# Fitting a helical minibinder to a cupin surface

The binder covers a patch of β-strands and loops, where hydrophobic side chains and a histidine are bordered by acidic residues. This surface belongs to an (S)-ureidoglycine aminohydrolase cupin domain-containing protein from Actinomycetes.

Target sequence, possibly one domain of the protein: MTGGARVRAEETERMVSGSFRPAEMALEPYPTDPGRLSHGAEINAAMLWHRDNGELGAVWEMTPGVLDDVDGDESFVILSGKARIDFPDGRVLDLGPSDAAVLSKGDPCRWTTLETVRKVVVFRLA

Starting binder, 63 residues: PPTELELARLKQRAGKLILQLRYLSREIRAAAERGDRAQVRYNSDHAEEATRSLIEALERIAQ

In silico complex, binder last:
């Protein structure tokens, strides 16, 4: 008779806990403005997770070459490969496996991949 | 109209939204195949929001 009286608000409207194998994942071409890429670079990516607060996680891969006008908040760890990041004020970051970095919006930079990079990155779309 | 830097940021945002939509499409299919209605709703709601955000970005890019 009153069987539906205890309808709950929501069961599971959030990301379920899990794990990933980013070093081995198949990736797809990442849409990138061709005016920002040079020296034959190709970028591939796959999303790993997303959360209601706008947090996103992805695997990102770039073959040797240059990506200009990198500008946005992100945090990442390098799984493999070799890259450098150049800032307008002359700072340089040299990155290899196990290195982690934070990039902040307002600090536009140039990313140079020297050996194909695969990284796990966390960012926000908001 | 957007400045050159603002245009670059909008294009980067649009690319991230497209990446998110590809992911959500696959997650919706997987959830539906296993009968997980809550996850279908969760990912569908996010796909609707990502679509709105992508439209807004594209409108700004076109100005």
């Amino acid at each position: 008779m009153t069987g539906g009286a205890r309808v709950r608000a929501e069961e599971t409207e959030r990301m379920v806990s899990g794990s990933f194998r980013p070093a081995e994942m198949a990736l797809e071409p990442y849409p990138t403005d061709p005016g920002r890429l040079s020296h034959g670079a190709e970028i591939n990516a796959a999303m790993l997770w997303h959360r209601d607060n706008g947090e996103l996680g992805a695997v990102w891969e770039m073959t040797p070459g240059v990506l200009d006008d990198v500008d946005g908040d992100e945090s990442f760890v390098i799984l493999s490969g070799k890259a450098r990041i150049d800032f307008p004020d002359g700072r340089v970051l040299d990155l290899g496996p196990s290195d982690a970095a934070v990039l902040s919006k307002g600090d536009p930079c140039r990313w140079t991949t020297l050996e194909t990079v695969r990284k796990v990155v966390v960012f926000r779309l908001a | 109209p957007p400045t050159e830097l603002e245009l670059a940021r909008l294009k980067q945002r649009a690319g991230k939204l497209i990446l998110q939509l590809r992911y959500l499409s696959r997650e919706i299919r997987a959830a539906a195949e296993r009968g997980d209605r809550a996850q279908v709703r969760y990912n569908s709601d996010h796909a609707e929001e990502a679509t709105r955000s992508l439209i807004e970005a594209l409108e700004r890019i076109a100005q």

Every structure and binding change here is computed from a model of each variant's interface, not measured.

Binder helix 1 runs from target Asp71 across target Leu125 and Met47, while helix 2 meets target His50, Asp52 and the loop around target Arg14. Mutations and unlabelled residues are the binder's. Each design is compared with its parent, the best design so far.

## Contacts from the two helices

Design 1. Arg13 hydrogen-bonds to the backbone of target Leu125, and Gly15 grazes target Tyr30 and Pro31. Will R13Q/G15N let the binder engage the target more strongly?

Prediction: No, less strongly. The variant cannot be placed reliably. Crowding at position 15 is one possible cause, but the two mutations are not separated.

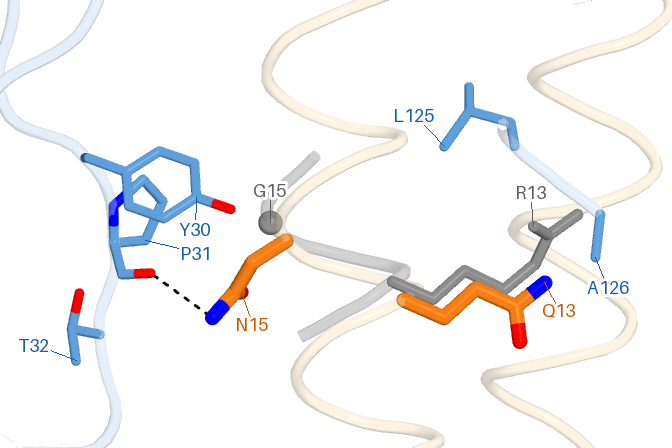
G15N and R13Q, with old side chains gray and new ones orange, near target Tyr30, Pro31 and Leu125 in blue. Only one of the repeated predictions is pictured each time, with dashes for its possible hydrogen bonds; a bond that most other predictions lack is treated as absent in the text.

Design 2. Tyr23 rests on target Met47, Leu48 and His50, Leu24 on that same histidine, and Tyr42 on target Glu13 to Met15, His50 and Asp52. Claim: Y23M/L24T/Y42K and the parent bind about equally. True or false?

Prediction: False; the variant binds far worse. No dependable bound arrangement emerges. Removing two aromatic rings probably strips packing surface from both helices.

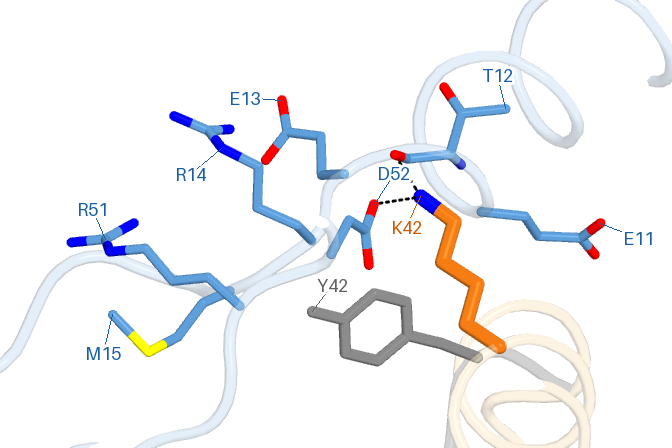
Y42K beside target Glu13, Arg14, Met15 and Asp52.

Design 3. Lys11 forms a salt bridge with target Asp33, and Tyr42 spans the loops carrying target Arg14 and Asp52. Would K11Y/Y42W outcompete the parent for the target?

Prediction: Yes, plausibly it would, and both mutations carry forward. Tyr11 lies against target Asp33, while Trp42 contacts target Arg14 and hydrogen-bonds to target Asp52. Glu4 also gains a salt bridge with target Arg36. The indole's broad face and NH donor may suit these loops, though either mutation could be responsible.

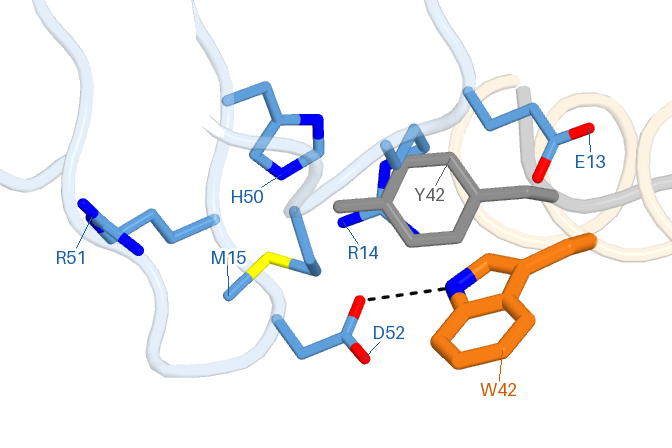
Y42W among target Arg14, His50 and Asp52.

Design 4. Leu19 nestles against target Tyr30 and Ala45 to Met47, Tyr23 against target Met47 and His50, and Gln39 against target Arg14. Will L19Y/Y23I/Q39E strengthen binding?

Prediction: No, it weakens binding greatly. With no trustworthy placement, the cause is uncertain, but tyrosine may be too bulky or polar at 19, and isoleucine too short at 23.

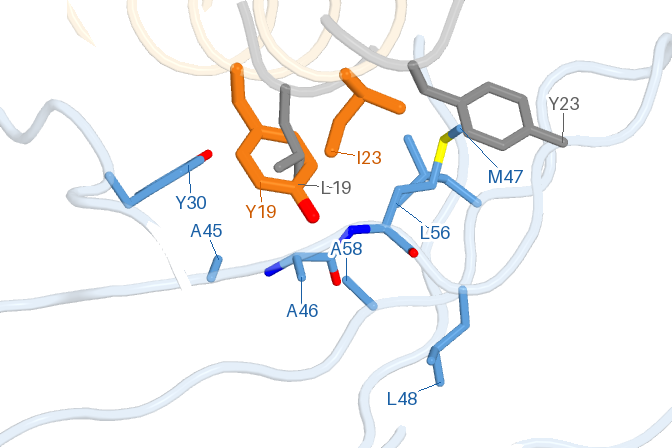
L19Y and Y23I near target Tyr30, Ala45 and Met47.

Design 5. Gln12 hydrogen-bonds to the backbone of target Asp69 and Asp71, Tyr23 covers target Met47 and His50, and Trp42 bonds to target Asp52. Claim: Q12N/Y23V/W42R binds about as well as the parent. True or false?

Prediction: False; it binds far worse. Its position on the target is unresolved. As in design 2, the rings at 23 and 42 vanish together, which suggests lost packing.

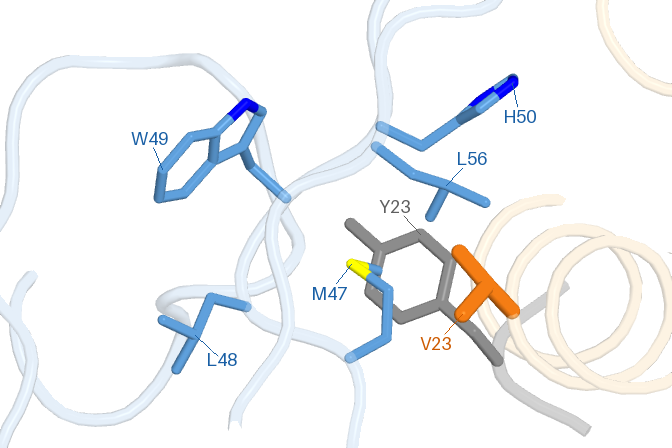
Y23V beside target Met47, Leu48 and His50.

## The edge near target Asp71

Design 6. Leu5, early in helix 1, touches target Asp71 and Pro108. Would L5I outcompete the parent?

Prediction: Plausibly not; they look evenly matched, and Leu5 stays. Ile5 keeps both contacts and adds target Asp69. This peripheral site seems to accept either shape.

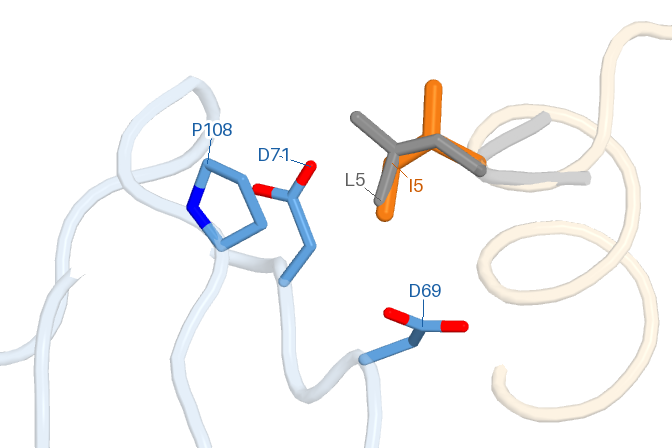
L5I near target Asp69, Asp71 and Pro108.

Design 7. Arg9 forms a salt bridge with target Asp71 and leans on target Lys105. Will R9P let the binder engage more strongly?

Prediction: No, far less strongly. No convincing complex emerges. Proline removes the positive charge and lacks the backbone NH that a helix uses, so it probably disturbs helix 1 as well.

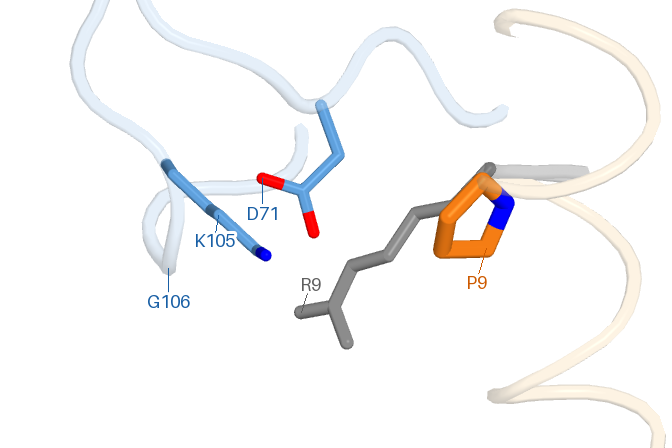
R9P beside target Asp71, Lys105 and Gly106.

## Around target His50 and Leu125

Design 8. Gln20, midway along helix 1, contacts target Met47 and Leu125 and hydrogen-bonds to target His50. Claim: Q20Y and the parent bind about equally. True or false?

Prediction: False; the variant binds better and becomes the parent. Tyr20 keeps those interactions and adds packing against target His50 and Leu56. Asn43 gains a hydrogen bond to target His50, while Trp42 loses its bond to target Asp52. The ring likely fills hydrophobic space while its hydroxyl takes over glutamine's polar role.

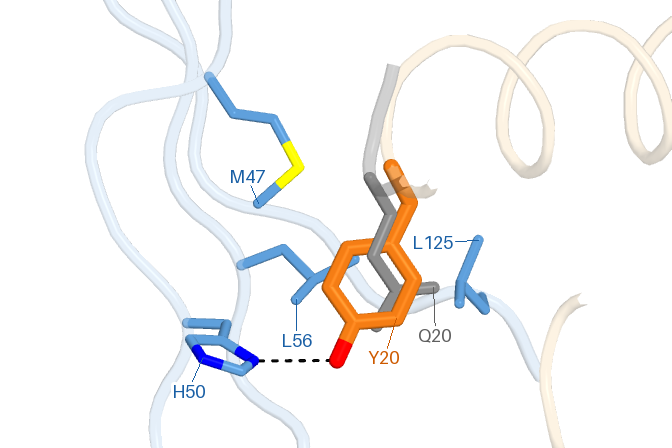
Q20Y among target Met47, His50, Leu56 and Leu125.

Design 9. Arg13 bonds to the backbone of target Leu125, and Gly15 brushes target Tyr30 and Pro31. Would R13P/G15A outcompete the parent?

Prediction: No, plausibly it would lose. Ala15 meets target Pro31, but Pro13 has no lasting partner. The binder shifts, and Ile18 leaves target Pro31. A proline-distorted helix is a likely contributor.

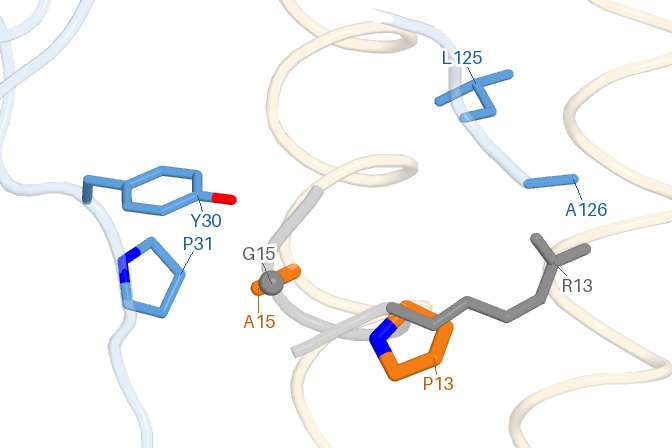
G15A and R13P near target Tyr30, Pro31 and Leu125.

Design 10. On helix 2, Gln39 only skims target Arg14, while Trp42 lies against target Arg14, His50, Arg51 and Asp52. Will Q39E/W42Y make the binder engage more strongly?

Prediction: No, about as strongly, so the parent stays. Glu39 makes no steady contact. Tyr42 touches target His50 and hydrogen-bonds to target Asp52, suggesting that either aromatic donor can serve here.

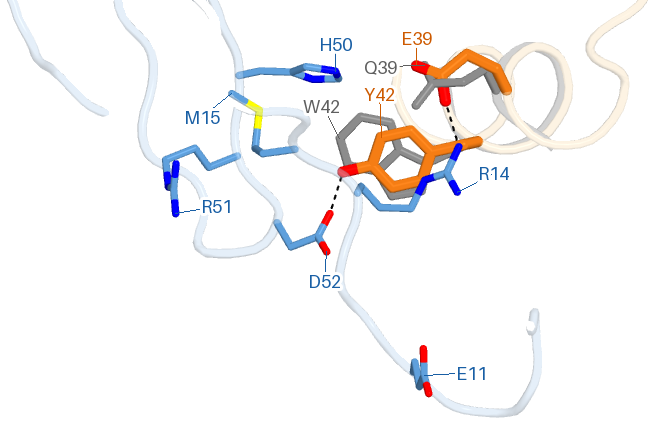
W42Y and Q39E near target Arg14, His50 and Asp52.

## Along the face of helix 1

Design 11. Leu19 sits against target Tyr30, Ala45, Ala46 and Met47. Claim: L19P and the parent bind about equally. True or false?

Prediction: False; the variant binds far worse. It has no reliable docking position. Proline probably both vacates a hydrophobic niche and bends the helix at the centre of the interface.

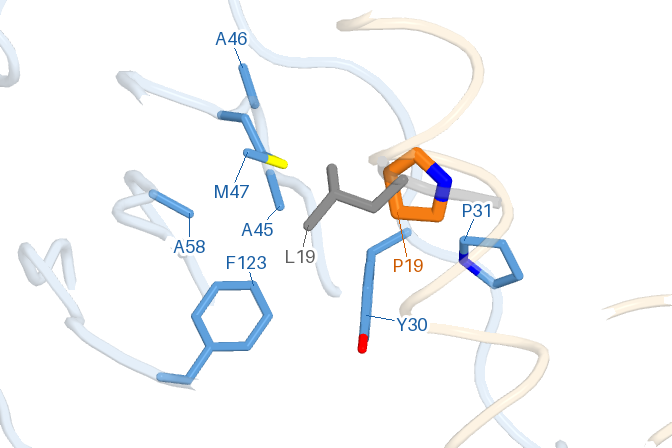
L19P, laid onto the parent's pose, near target Tyr30, Ala45 and Met47.

Design 12. Tyr23 covers target Met47, Trp49 and His50, and Arg26 pairs with target Glu28. Would Y23M/R26Y outcompete the parent?

Prediction: No, plausibly it would lose by a wide margin. The binder moves, putting Met23 on target Leu125 and Tyr26 loosely beside target Gly72, Asp73 and Arg124. Arg22 also loses its salt bridge to target Glu28, and Tyr20 its bond to target His50. The original ring and charge may together hold the helix in register.

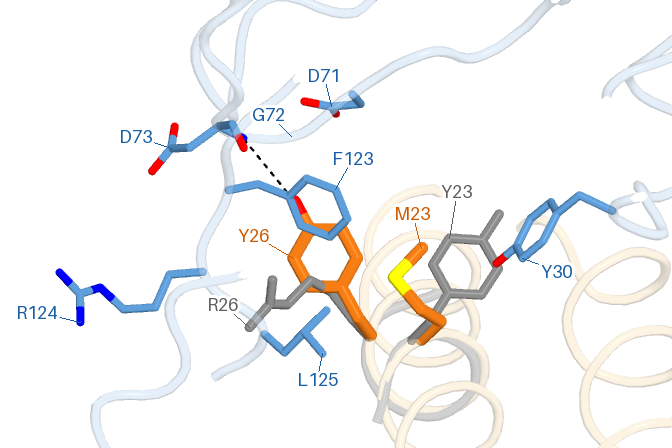
Y23M and R26Y, with the parent laid onto the variant's pose, near target Gly72, Arg124 and Leu125.

Design 13. Arg9 lightly touches target Asp71, Leu17 contacts target Leu125, and Arg22 engages target Glu28 and the backbone of target Pro29. Will R9E/L17I/R22Y tighten binding?

Prediction: No, binding is far weaker. The bound arrangement is uncertain. Removing two positive charges and adding a negative one probably suits the acidic border poorly.

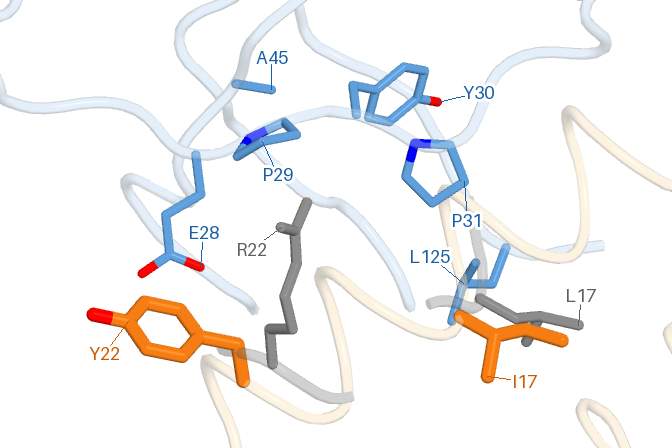
R22Y and L17I near target Glu28, Pro29 and Leu125.

## Over target Met47 and its neighbours

Design 14. Tyr11 rests on target Asp33, while Tyr20 and Asn43 both hydrogen-bond to target His50. Claim: Y11E/Y20F/N43Y binds about as well as the parent. True or false?

Prediction: False; it binds far worse. Phe20 keeps its packing and Tyr43 touches target His50, but neither hydrogen-bonds to it. These losses may outweigh new links from Glu11 to target Asp33 and Arg36, and from Tyr23 to target His50. The contacts alone do not explain so large a drop.

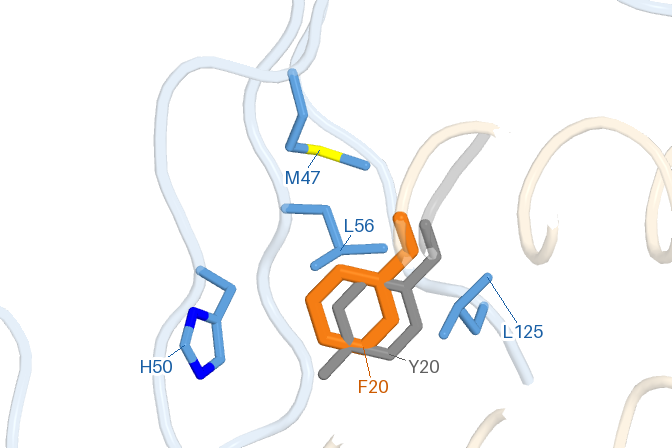
Y20F among target Met47, His50, Leu56 and Leu125.

Design 15. Arg13 bonds to the backbone of target Leu125, Ile18 contacts target Pro31, and Tyr23 lies over target Met47, Trp49 and His50. Would R13Y/I18A/Y23F outcompete the parent?

Prediction: Yes, plausibly it would, and all three mutations carry forward. Tyr13 settles against target Leu125, Ala18 scarcely reaches target Pro31, and Phe23 adds target Leu48. Lys16 and Arg22 gain hydrogen bonds to the backbone of target Arg124 and Ala45, respectively. The helix may seat more snugly, but no single mutation can be credited.

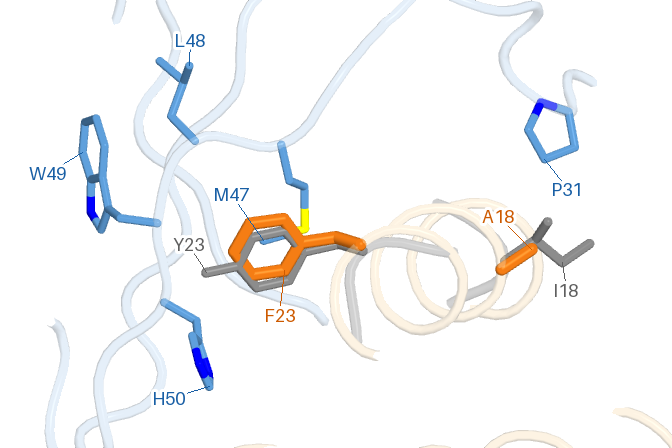
Y23F and I18A near target Pro31, Met47, Leu48 and His50.

Design 16. Tyr20 bonds to target His50, Phe23 covers target Met47 to His50, and Trp42 lies along target Glu13 to Met15 while bonding to target Asp52. Will Y20F/F23Y/W42R let the binder engage more strongly?

Prediction: No, less strongly. Tyr23 bonds to the backbone of target His50, but positions 20 and 43 lose their hydrogen bonds to that residue. Arg42 offers only a salt bridge with target Glu13, while Arg41 loses its own. The new polar contacts probably cannot replace the lost bonds and indole packing.

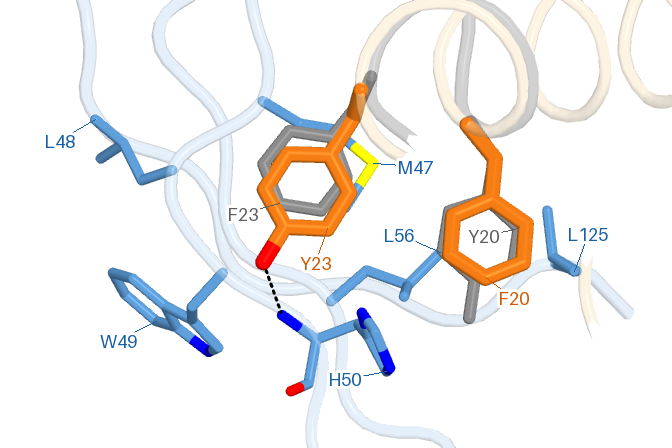
Y20F and F23Y near target Met47, His50 and Leu56.

Design 17. Tyr13 touches target Leu125, Tyr20 fits among target Met47, His50, Leu56 and Leu125, and Asn43 bonds to target His50. Claim: Y13D/Y20S/N43T and the parent bind about equally. True or false?

Prediction: False; the variant binds far worse. No clear binding mode appears. Short polar side chains likely leave the hydrophobic patch uncovered.

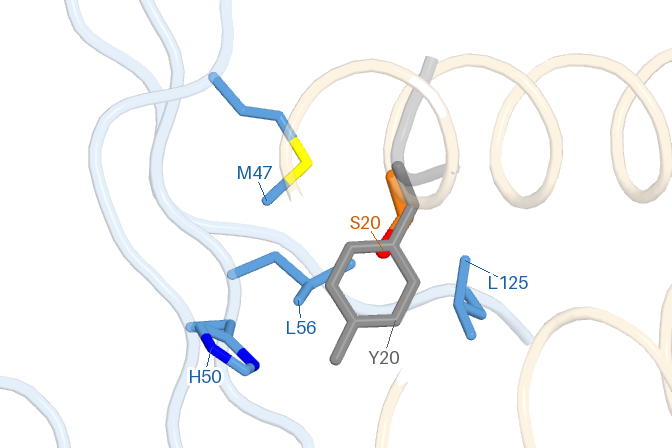
Y20S, laid onto the parent's pose, among target Met47, His50, Leu56 and Leu125.

Design 18. Leu19 contacts target Tyr30, Ala45 and Met47, Ala38 grazes target Glu13, and Trp42 bridges that loop and target Asp52. Would L19F/A38E/W42R outcompete the parent?

Prediction: No, plausibly it would lose. Phe19 adds target Ala46, Ala58 and Phe123, but the binder's Phe23 loses target Leu48 and Trp49. Glu38 finds no stable partner, and Arg42 only bonds to the backbone of target Thr12. Crowding at 19 or the missing indole could be responsible.

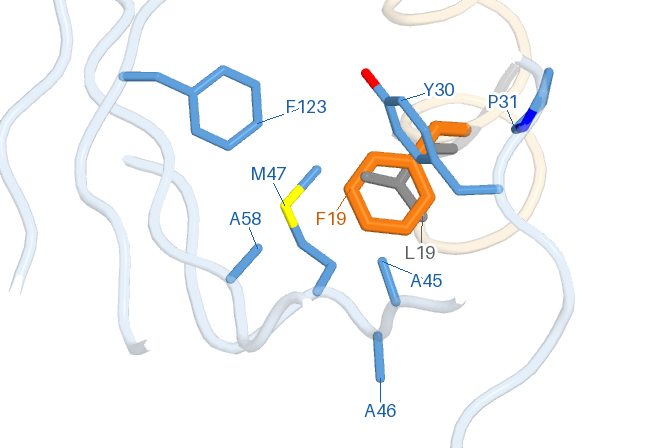
L19F among target Tyr30, Met47, Ala58 and Phe123.

## The whole interface

The best design overall is design 15, carrying K11Y/R13Y/I18A/Q20Y/Y23F/Y42W. It is predicted to bind far better than the starting binder, with a confidently modelled interface.

Final sequence: PPTELELARLYQYAGKLALYLRFLSREIRAAAERGDRAQVRWNSDHAEEATRSLIEALERIAQ

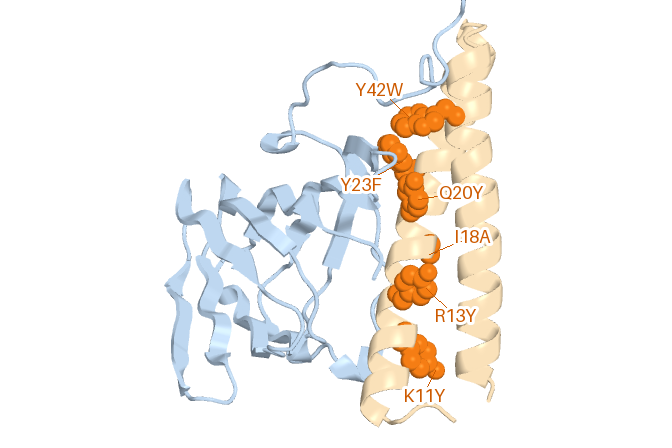
The final complex, with the target pale blue, the binder pale orange and side chains that differ from the start as orange spheres.

At the centre, the predictions favor a hydrophobic helix face over target Met47: leucine at 19, tyrosine at 20 and an aromatic ring at 23. Tyr20, the only gain traced to a single mutation, combines packing with a hydrogen bond to target His50. Nearby, Tyr13, Lys16 and Leu17 cover target Leu125.

On helix 2, they favor tryptophan or tyrosine at 42, with Asn43 and His46 hydrogen-bonding to target His50 and Asp52, respectively. At the edges, they favor positive charge: Arg9 facing target Asp71, and Arg22 and Arg26 facing target Glu28.

The predictions argue most directly against proline within helix 1. They also disfavor nonaromatic residues at 23, lysine or arginine at 42, larger residues at 15 or 19, and loss of the Tyr20 ring or hydroxyl, although these changes appear only alongside other mutations.